# Side-chain swaps in a nanobody against a response regulator

The target is a response regulator transcription factor from Actinomycetes.

Target sequence: MTERLMDLVSTGRATASPDPRLDRLSEREVEVLTRVGLGETNDEIASALHLSPATARTYVSRILAKLSARDRPELVVIAHRSGLVR

Starting nanobody, numbered sequentially along the chain: QVQLQESGGGLVQAGGSLRLSCTVSGRTSNSPVGGWFRQAAGKGREFVAAMNWVLGDTYHTDSVKGRFTISKDSAKNTMYLQMNSLKPEDTAVYYCAHAFNIDIMLNPEAIKNWGQGTQVTVSS

The two are predicted to dock like this:
């Protein structure tokens, strides 16, 4: 039995439903949100995705608007609650 | 609707290799996790492999570790399963799927969109 499968069953994450608002995001926006959930700064996100820091900021602002989130900490919560990050 | 199409199956001798492809048609998928399942005759679908292409994590069932490699070509939005050292017990119809997270991918009852599958037959 794999440790990863046991871990998912143990935490109950196998039954979690993702936030339906995530359907509003583009593929790139899901990538950015995932990295926000990892705690990456806009500079780190820009480097990882080969964007300018200004473009990374624009993605974060767009995600905030699309998810009706007030700030970056709320995006971190959404990313974890949706299982985009562990 | 997101529509998935598998290709690349066929007949191969034991020890051989095949590469399966999973393409998306219709509505664009924004899901960061892709995976492969297989169904042998008379059995249920079983998980084979998955990857989160944002985080880079990969997952394989024990029986395929070291033999199968999952990958994605982001430019073509195409996921692959490279199958090496094939064995007769790998004979099955292979299906691909997308999901928002690994929890959903590992629970096939939560997956709503499957392709038609591609047959892989491994002869002795």
């Amino acid at each position: 039995m794999t440790e990863r499968l046991m871990d998912l069953v143990s935490t109950g994450r196998a039954t979690a439903s993702p936030d339906p608002r995530l359907d509003r995001l583009s593929e790139r926006e899901v990538e950015v949100l995932t990295r926000v959930g990892l705690g990456e700064t806009n500079d780190e996100i820009a480097s990882a995705l080969h964007l300018s820091p200004a473009t990374a900021r624009t993605y974060v602002s767009r995600i905030l608007a699309k998810l009706s989130a007030r700030d970056r900490p709320e995006l971190v919560v959404i990313a974890h609650r949706s299982g985009l990050v562990r | 609707q997101v529509q998935l199409q598998e290709s690349g199956g066929g007949l191969v001798q034991a020890g051989g290799s095949l590469r399966l492809s999973c393409t998306v048609s219709g509505r664009t998928s924004n899901s960061p996790v892709g995976g492969w399942f297989r169904q042998a005759a008379g059995k249920g679908r079983e998980f084979v492999a998955a990857m989160n292409w944002v985080l880079g994590d990969t997952y394989h069932t024990d029986s395929v570790k070291g033999r199968f490699t999952i990958s994605k070509d982001s430019a073509k939005n195409t996921m692959y399963l490279q199958m090496n050292s094939l064995k007769p017990e790998d004979t099955a119809v292979y299906y691909c799927a997308h999901a928002f997270n690994i929890d959903i991918m590992l629970n096939p009852e939560a997956i709503k969109n499957w392709g038609q599958g591609t047959q892989v037959t491994v002869s002795s």

All structures and outcomes here are computed predictions, and none has been checked by experiment.

## Round 1

Can N30H+F100I+D103L out-bind the reference, meaning the best design so far, here the starting nanobody?

No, it is predicted to fall far short. In the reference, N30 in the binder's CDR1 hydrogen-bonds to the backbone of target L22 and L25 and rests against E27 and V30. In CDR3, F100 lies on target P18 and L22, while D103 grazes target R13. The variant has no reliable placement, and no single swap can be blamed.

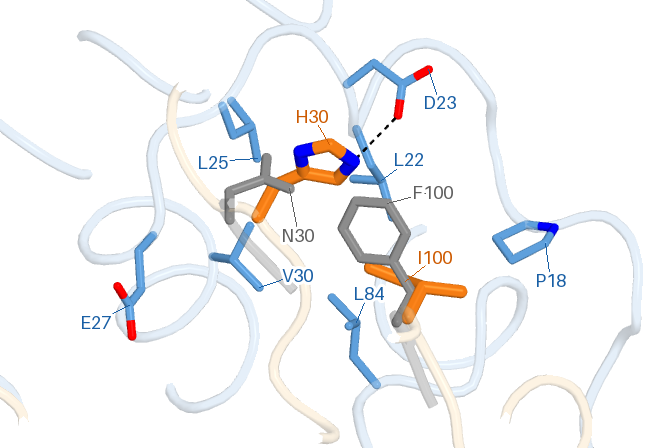
N30H and F100I near target P18, L22, L25 and V30, with old side chains gray, new ones orange and target residues blue. Here and below, any dashes link polar atoms that lie close in one sampled model; some don't hold up in repeat predictions, and the text doesn't count them.

## Round 2

Is R27I+N30D expected to enhance or reduce affinity?

It is expected to reduce it sharply. Both swaps lie in CDR1, where R27 only brushes target D23. Losing a positive charge and adding a negative one near target D23 and E27 could cause repulsion, though no dependable model of the complex emerges to confirm this.

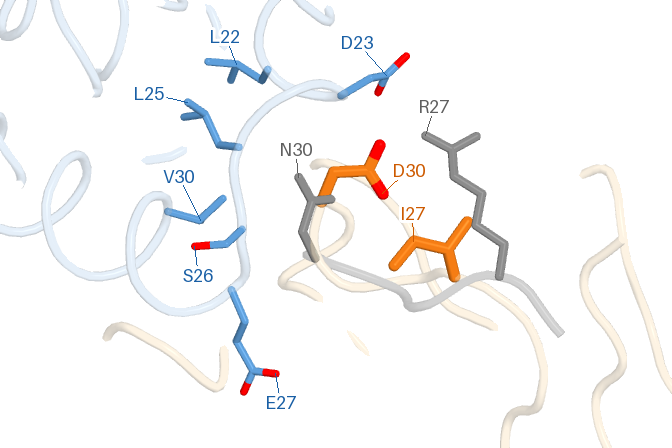
N30D and R27I near target L22, D23, L25 and E27.

## Round 3

Does N30H+T58G bind less or more avidly than the reference?

Far less avidly, by prediction, with no convincing binding position. Histidine again replaces the hydrogen-bonding binder N30, while T58 in CDR2 has no lasting target contact to lose. Glycine might loosen that loop, but the two effects cannot be separated.

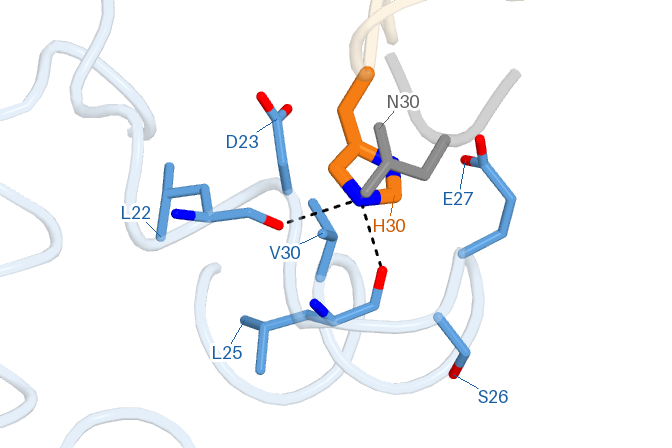
N30H beside target L22, L25, E27 and V30.

## Round 4

Can V54Y out-bind the reference?

No, its predicted binding is much weaker. V54 in CDR2 sits against E31 and T34 on a target helix, and its backbone hydrogen-bonds to target R35. With tyrosine, the nanobody cannot be placed reliably. Since this swap comes alone, it suggests that the spot suits a compact side chain and lacks room for a ring.

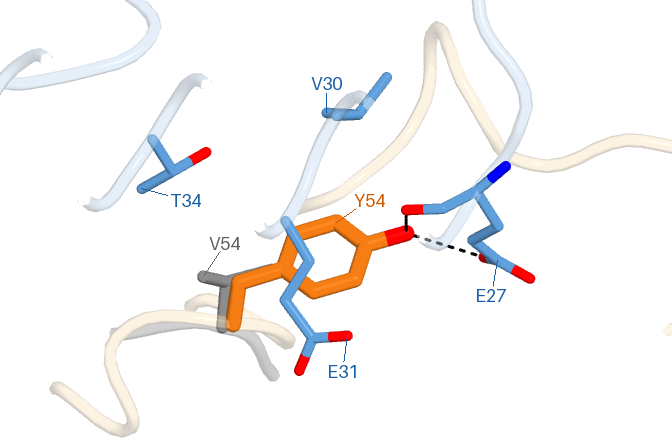
V54Y beside target E27, V30, E31 and T34.

## Round 5

Should F100R+D103T raise or lower affinity?

A large drop is expected, and the variant's contacts remain unresolved. Arginine brings a charge to where binder F100 covers the nonpolar target residues P18 and L22, a plausible mismatch. However, threonine also removes the charge of binder D103 near target R13, which may contribute.

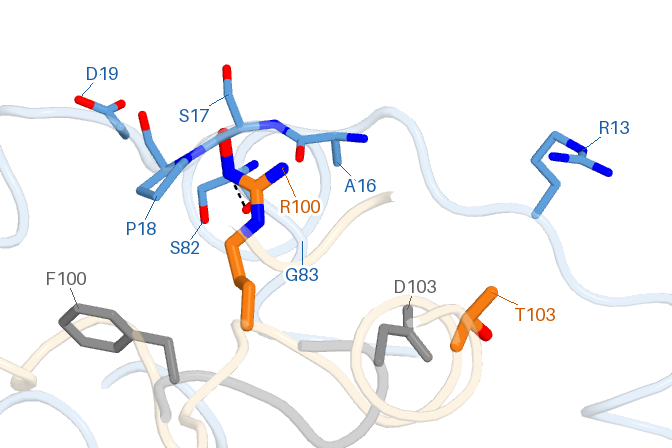
F100R and D103T with target R13, P18, D19 and S82.

## Round 6

Would I102L hold the target less or more avidly than the reference?

About equally avidly in the prediction, so the swap is not kept. Either side chain at this CDR3 position merely skims target R86. Nearby, binder F100 gains contact with target V30 and L84, while binder F100 and I104 both leave target P18. These gains and losses may cancel.

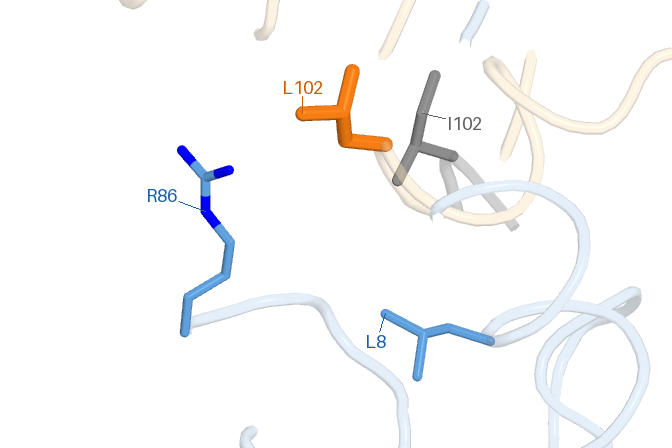
I102L near target L8 and R86.

## Round 7

Can L55M+F100L+D103S bind more tightly than the reference?

No, it is computed to trail far behind, with no trustworthy bound structure. L55 in CDR2 normally leans on target T34 and L38, and methionine is more flexible. Leucine at binder position 100 offers target P18 and L22 less surface than a ring, and serine removes the charge at binder position 103. Any of these could matter.

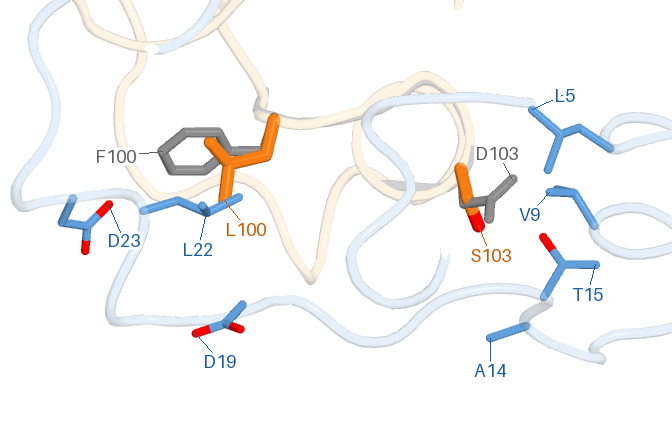
F100L and D103S with target V9, A14, D19 and L22.

## Round 8

Is P32I+T58D+L106D expected to strengthen or weaken binding?

It is expected to weaken it greatly. P32 in CDR1 touches target V30 and L84, and its rigid ring may also shape the loop. Binder T58 and L106 make no persistent target contact, but both become acidic. Without a credible model of the variant bound, the cause stays open.

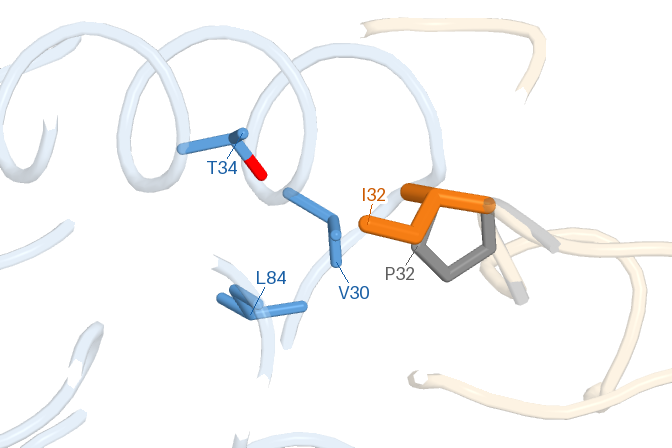
P32I beside target V30, T34 and L84.

## Round 9

Does D57W+F100W+N107G bind less or more avidly than the reference?

More avidly, as modelled, and it becomes the new reference. D57 in CDR2 has no steady partner, whereas W57 lies against target M1 and R86 and hydrogen-bonds to the R86 backbone. Binder W100 keeps target P18 and L22 and also reaches V30. Binder position 107 only trades a glancing touch on target A14 for one on R13.

Elsewhere, binder L55 adds target V85 and R86, and binder P32 loses target L84. The broad tryptophan rings plausibly bury more surface, though no swap is tested alone.

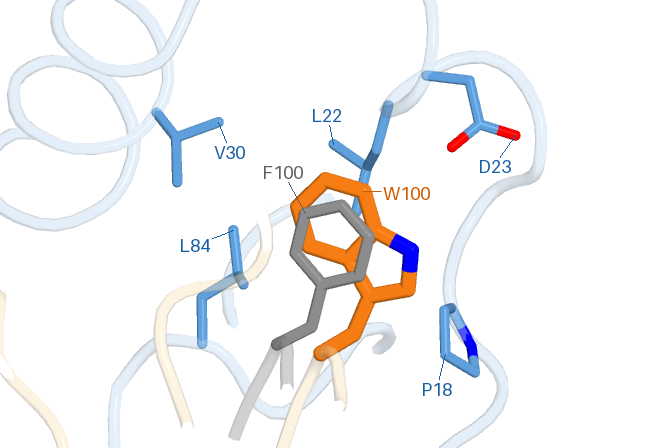
F100W among target P18, L22, V30 and L84.

## Round 10

Can N30H alone out-bind the new reference?

No, it is predicted to roughly tie, and the reference stays. Histidine gives up the hydrogen bonds to the target L22 and L25 backbone and the contact with V30, settling against S26 and E27. Binder P32 and W100 gain target L84, binder M105 gains target L5, and binder I104 leaves target P18. In this setting, the asparagine's hydrogen bonds appear replaceable.

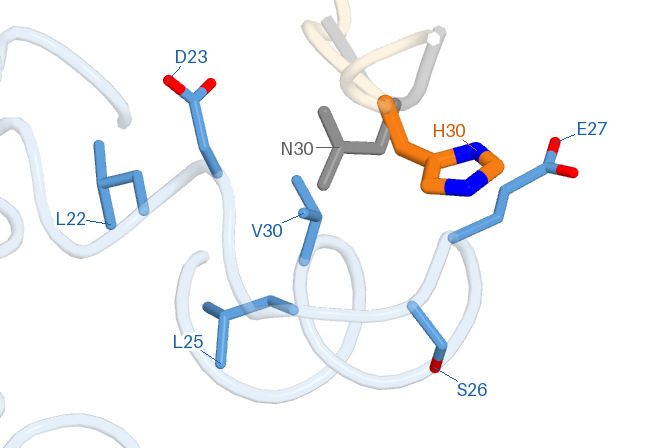
N30H near target L22, L25, S26 and E27.

## Round 11

Is Y59L+I104V+L106I likely to enhance or reduce affinity?

A steep reduction is expected. Y59 in CDR2 rests on target L5, binder I104 on target P18, and binder L106 lightly touches target L5 and L8. None of their replacements holds a steady contact. The nanobody shifts, and its W100 gains contact with target L84 and a hydrogen bond to the S82 backbone, apparently too little compensation.

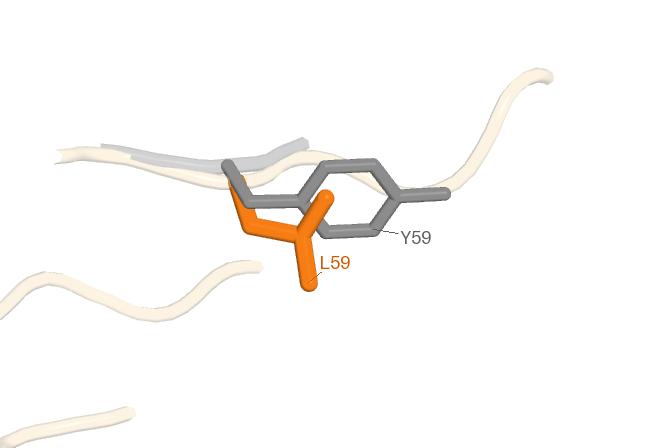
Y59L, with the old binder laid onto the new pose and no target residue near enough to draw.

## Round 12

Would L55Y bind less or more avidly than the reference?

Much less avidly, the prediction says, and no clear bound arrangement emerges. Binder L55 nestles among target T34, L38, V85 and R86. A longer, rigid ring with a polar tip probably fits this space between helix and chain end less well than leucine.

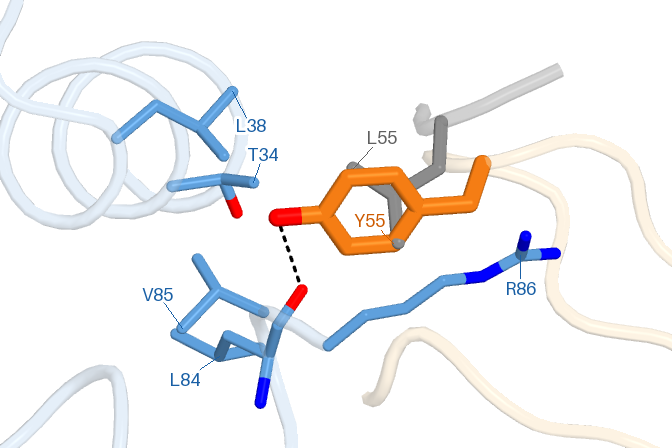
L55Y among target T34, L38, V85 and R86.

## Round 13

Can L55I+N101F+L106E out-bind the reference?

No, it is predicted to fall well short, and its position on the target is uncertain. Isoleucine moves the side-chain branch at binder position 55. Phenylalanine cannot supply the side-chain hydrogen bond that N101, in CDR3, makes to the target S82 backbone beside G83. Glutamate adds charge near the nonpolar target L5 and L8. Each is a possible cost.

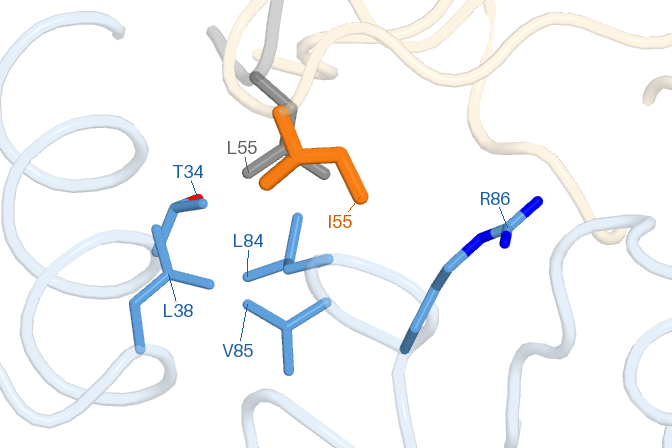
L55I beside target T34, L38, V85 and R86.

## Round 14

Is W53R+I104T expected to enhance or reduce affinity?

It is expected to enhance it, and both swaps pass into the reference. W53 in CDR2 hardly reaches target E27, but R53 lies along it and forms salt bridges with target E27 and E31. Binder T104 gives up target P18. Binder K72 loses its salt bridge to target E27, and binder N30 leaves target L22 and V30 while gaining S26. Pairing arginine with the acidic helix face is the likeliest benefit, though it is not isolated.

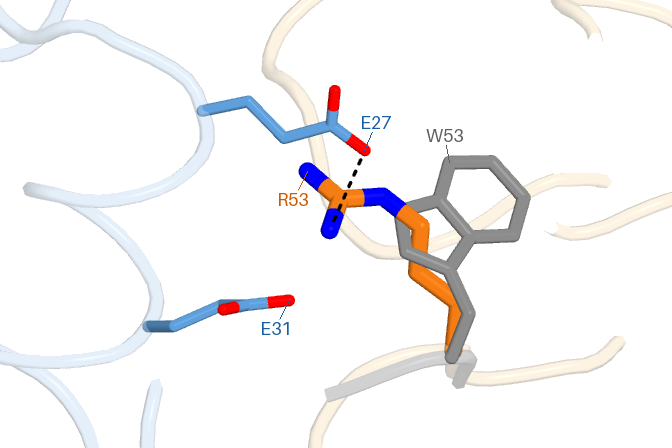
W53R beside target E27 and E31.

## Round 15

On this reference, does N30H make binding less or more avid?

More avid, by prediction, so it is carried forward. Here binder N30 hydrogen-bonds to the backbone of target L25 and E27 and touches S26 and E27. Histidine keeps the packing without those bonds, and binder S29 gains contact with target D23. The contacts only partly explain the gain. The same swap ties in round 10, so its value seems to depend on the surrounding residues.

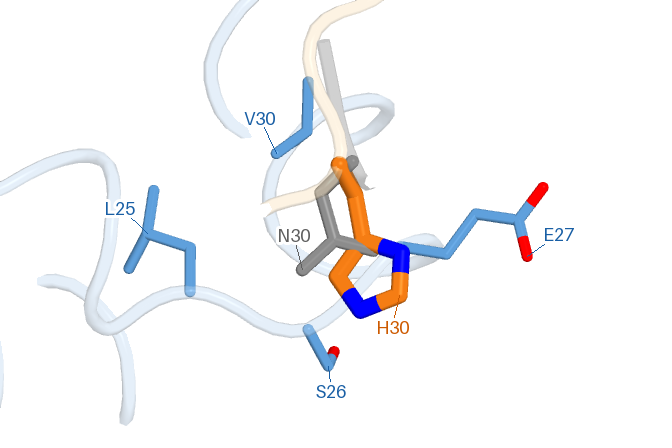
N30H beside target L25, S26, E27 and V30.

## Round 16

Can T58Y+E109W out-bind the reference?

No, its computed binding is far weaker. Binder T58 just grazes target T2, whereas Y58 lies against target M1 and E3 and makes backbone-to-backbone hydrogen bonds with T2 and R4. Position 109 in CDR3 stays marginal, brushing target G12 instead of R13.

Binder M51 and W57 gain target M1 and R4, respectively. The hydrogen bond to the target R86 backbone passes from binder W57 to Y59, and binder S29 loses target D23. These contacts do not readily explain so large a drop.

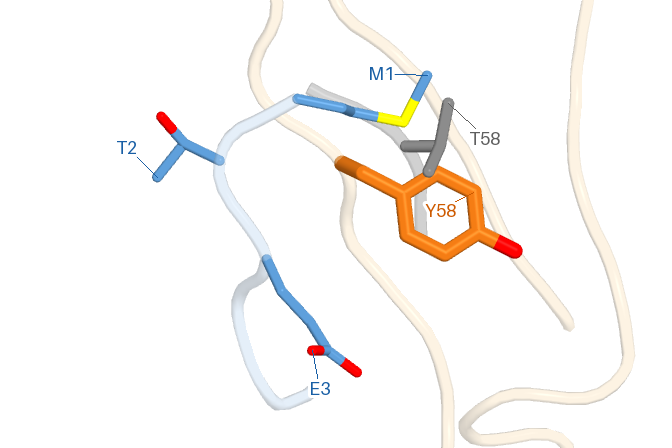
T58Y near target M1, T2 and E3.

## Round 17

Should N52Y+V54L+D103T raise or lower affinity?

It is expected to lower it markedly, leaving no dependable bound model. In CDR2, N52 scarcely meets target L84 and V54 fits against target E31 and T34, so larger residues may crowd the interface. Binder D103 by now forms a salt bridge with target R86, which threonine cannot preserve. Crowding and lost charge could both contribute.

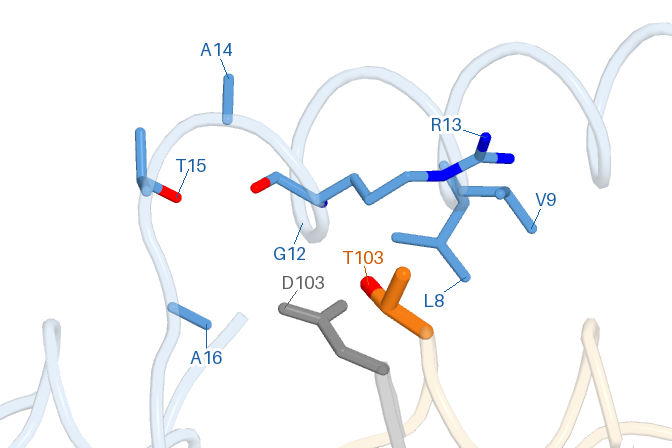
D103T with target L8, V9, G12 and R13.

## Round 18

Does L55F+T58Y bind less or more avidly than the reference?

Far less avidly, as modelled. Binder F55 keeps target T34 and L38 and adds R35, but lets go of V85 and R86. Binder Y58 again pairs with the backbone of target T2 and R4 and touches E3. Binder W57 gains target R4, L38 and V85 but loses its hydrogen bond to R86. Both T58Y variants lose that bond, a possible cause, although each carries another swap.

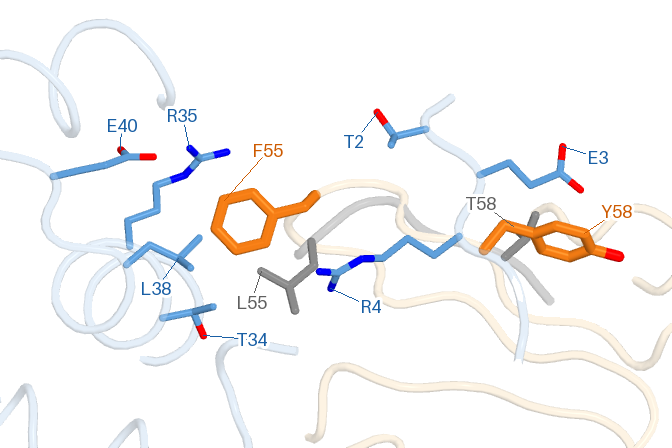
L55F and T58Y with target T2, R4, T34, R35 and L38.

## The final design and what the target wants

The best design is the reference from round 15, carrying N30H+W53R+D57W+F100W+I104T+N107G. It is predicted to bind far better than the starting nanobody, with a confidently modelled interface.

Final sequence: QVQLQESGGGLVQAGGSLRLSCTVSGRTSHSPVGGWFRQAAGKGREFVAAMNRVLGWTYHTDSVKGRFTISKDSAKNTMYLQMNSLKPEDTAVYYCAHAWNIDTMLGPEAIKNWGQGTQVTVSS

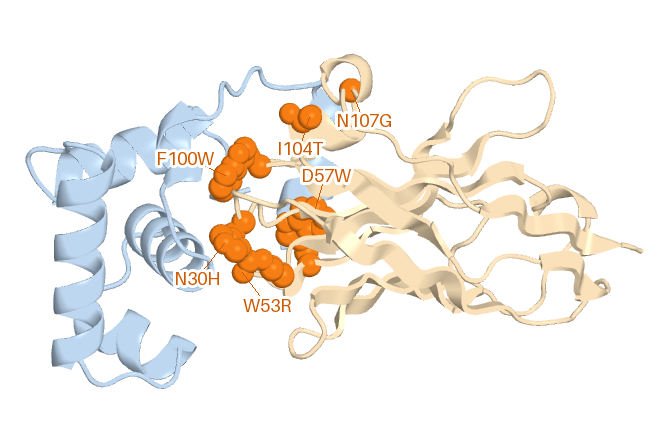
The whole final complex, with the target pale blue, the binder pale orange and the side chains that differ from the start as orange spheres.

In CDR2, the predictions favor arginine at 53 facing target E27 and E31, compact valine at 54 against target E31 and T34, and leucine at 55 among target T34, L38, V85 and R86. Tryptophan at 57 rests on target L5 in the final model and hydrogen-bonds to the R86 backbone.

In CDR3, they favor a large aromatic residue at 100 over target P18, L22 and V30, asparagine at 101 for the target S82 backbone, and aspartate at 103 opposite target R86. In CDR1, histidine at 30 against target S26 and E27 is preferred once W53R+I104T is present, with binder S29 touching target D23.

The predictions argue most directly against tyrosine at binder position 54 or 55. Less certainly, since the evidence comes from combined swaps, they disfavor a nonaromatic residue at 100, loss of the acid at 103 and tyrosine at 58. Overall, they favor matching this target's shape and charge over simply adding contacts.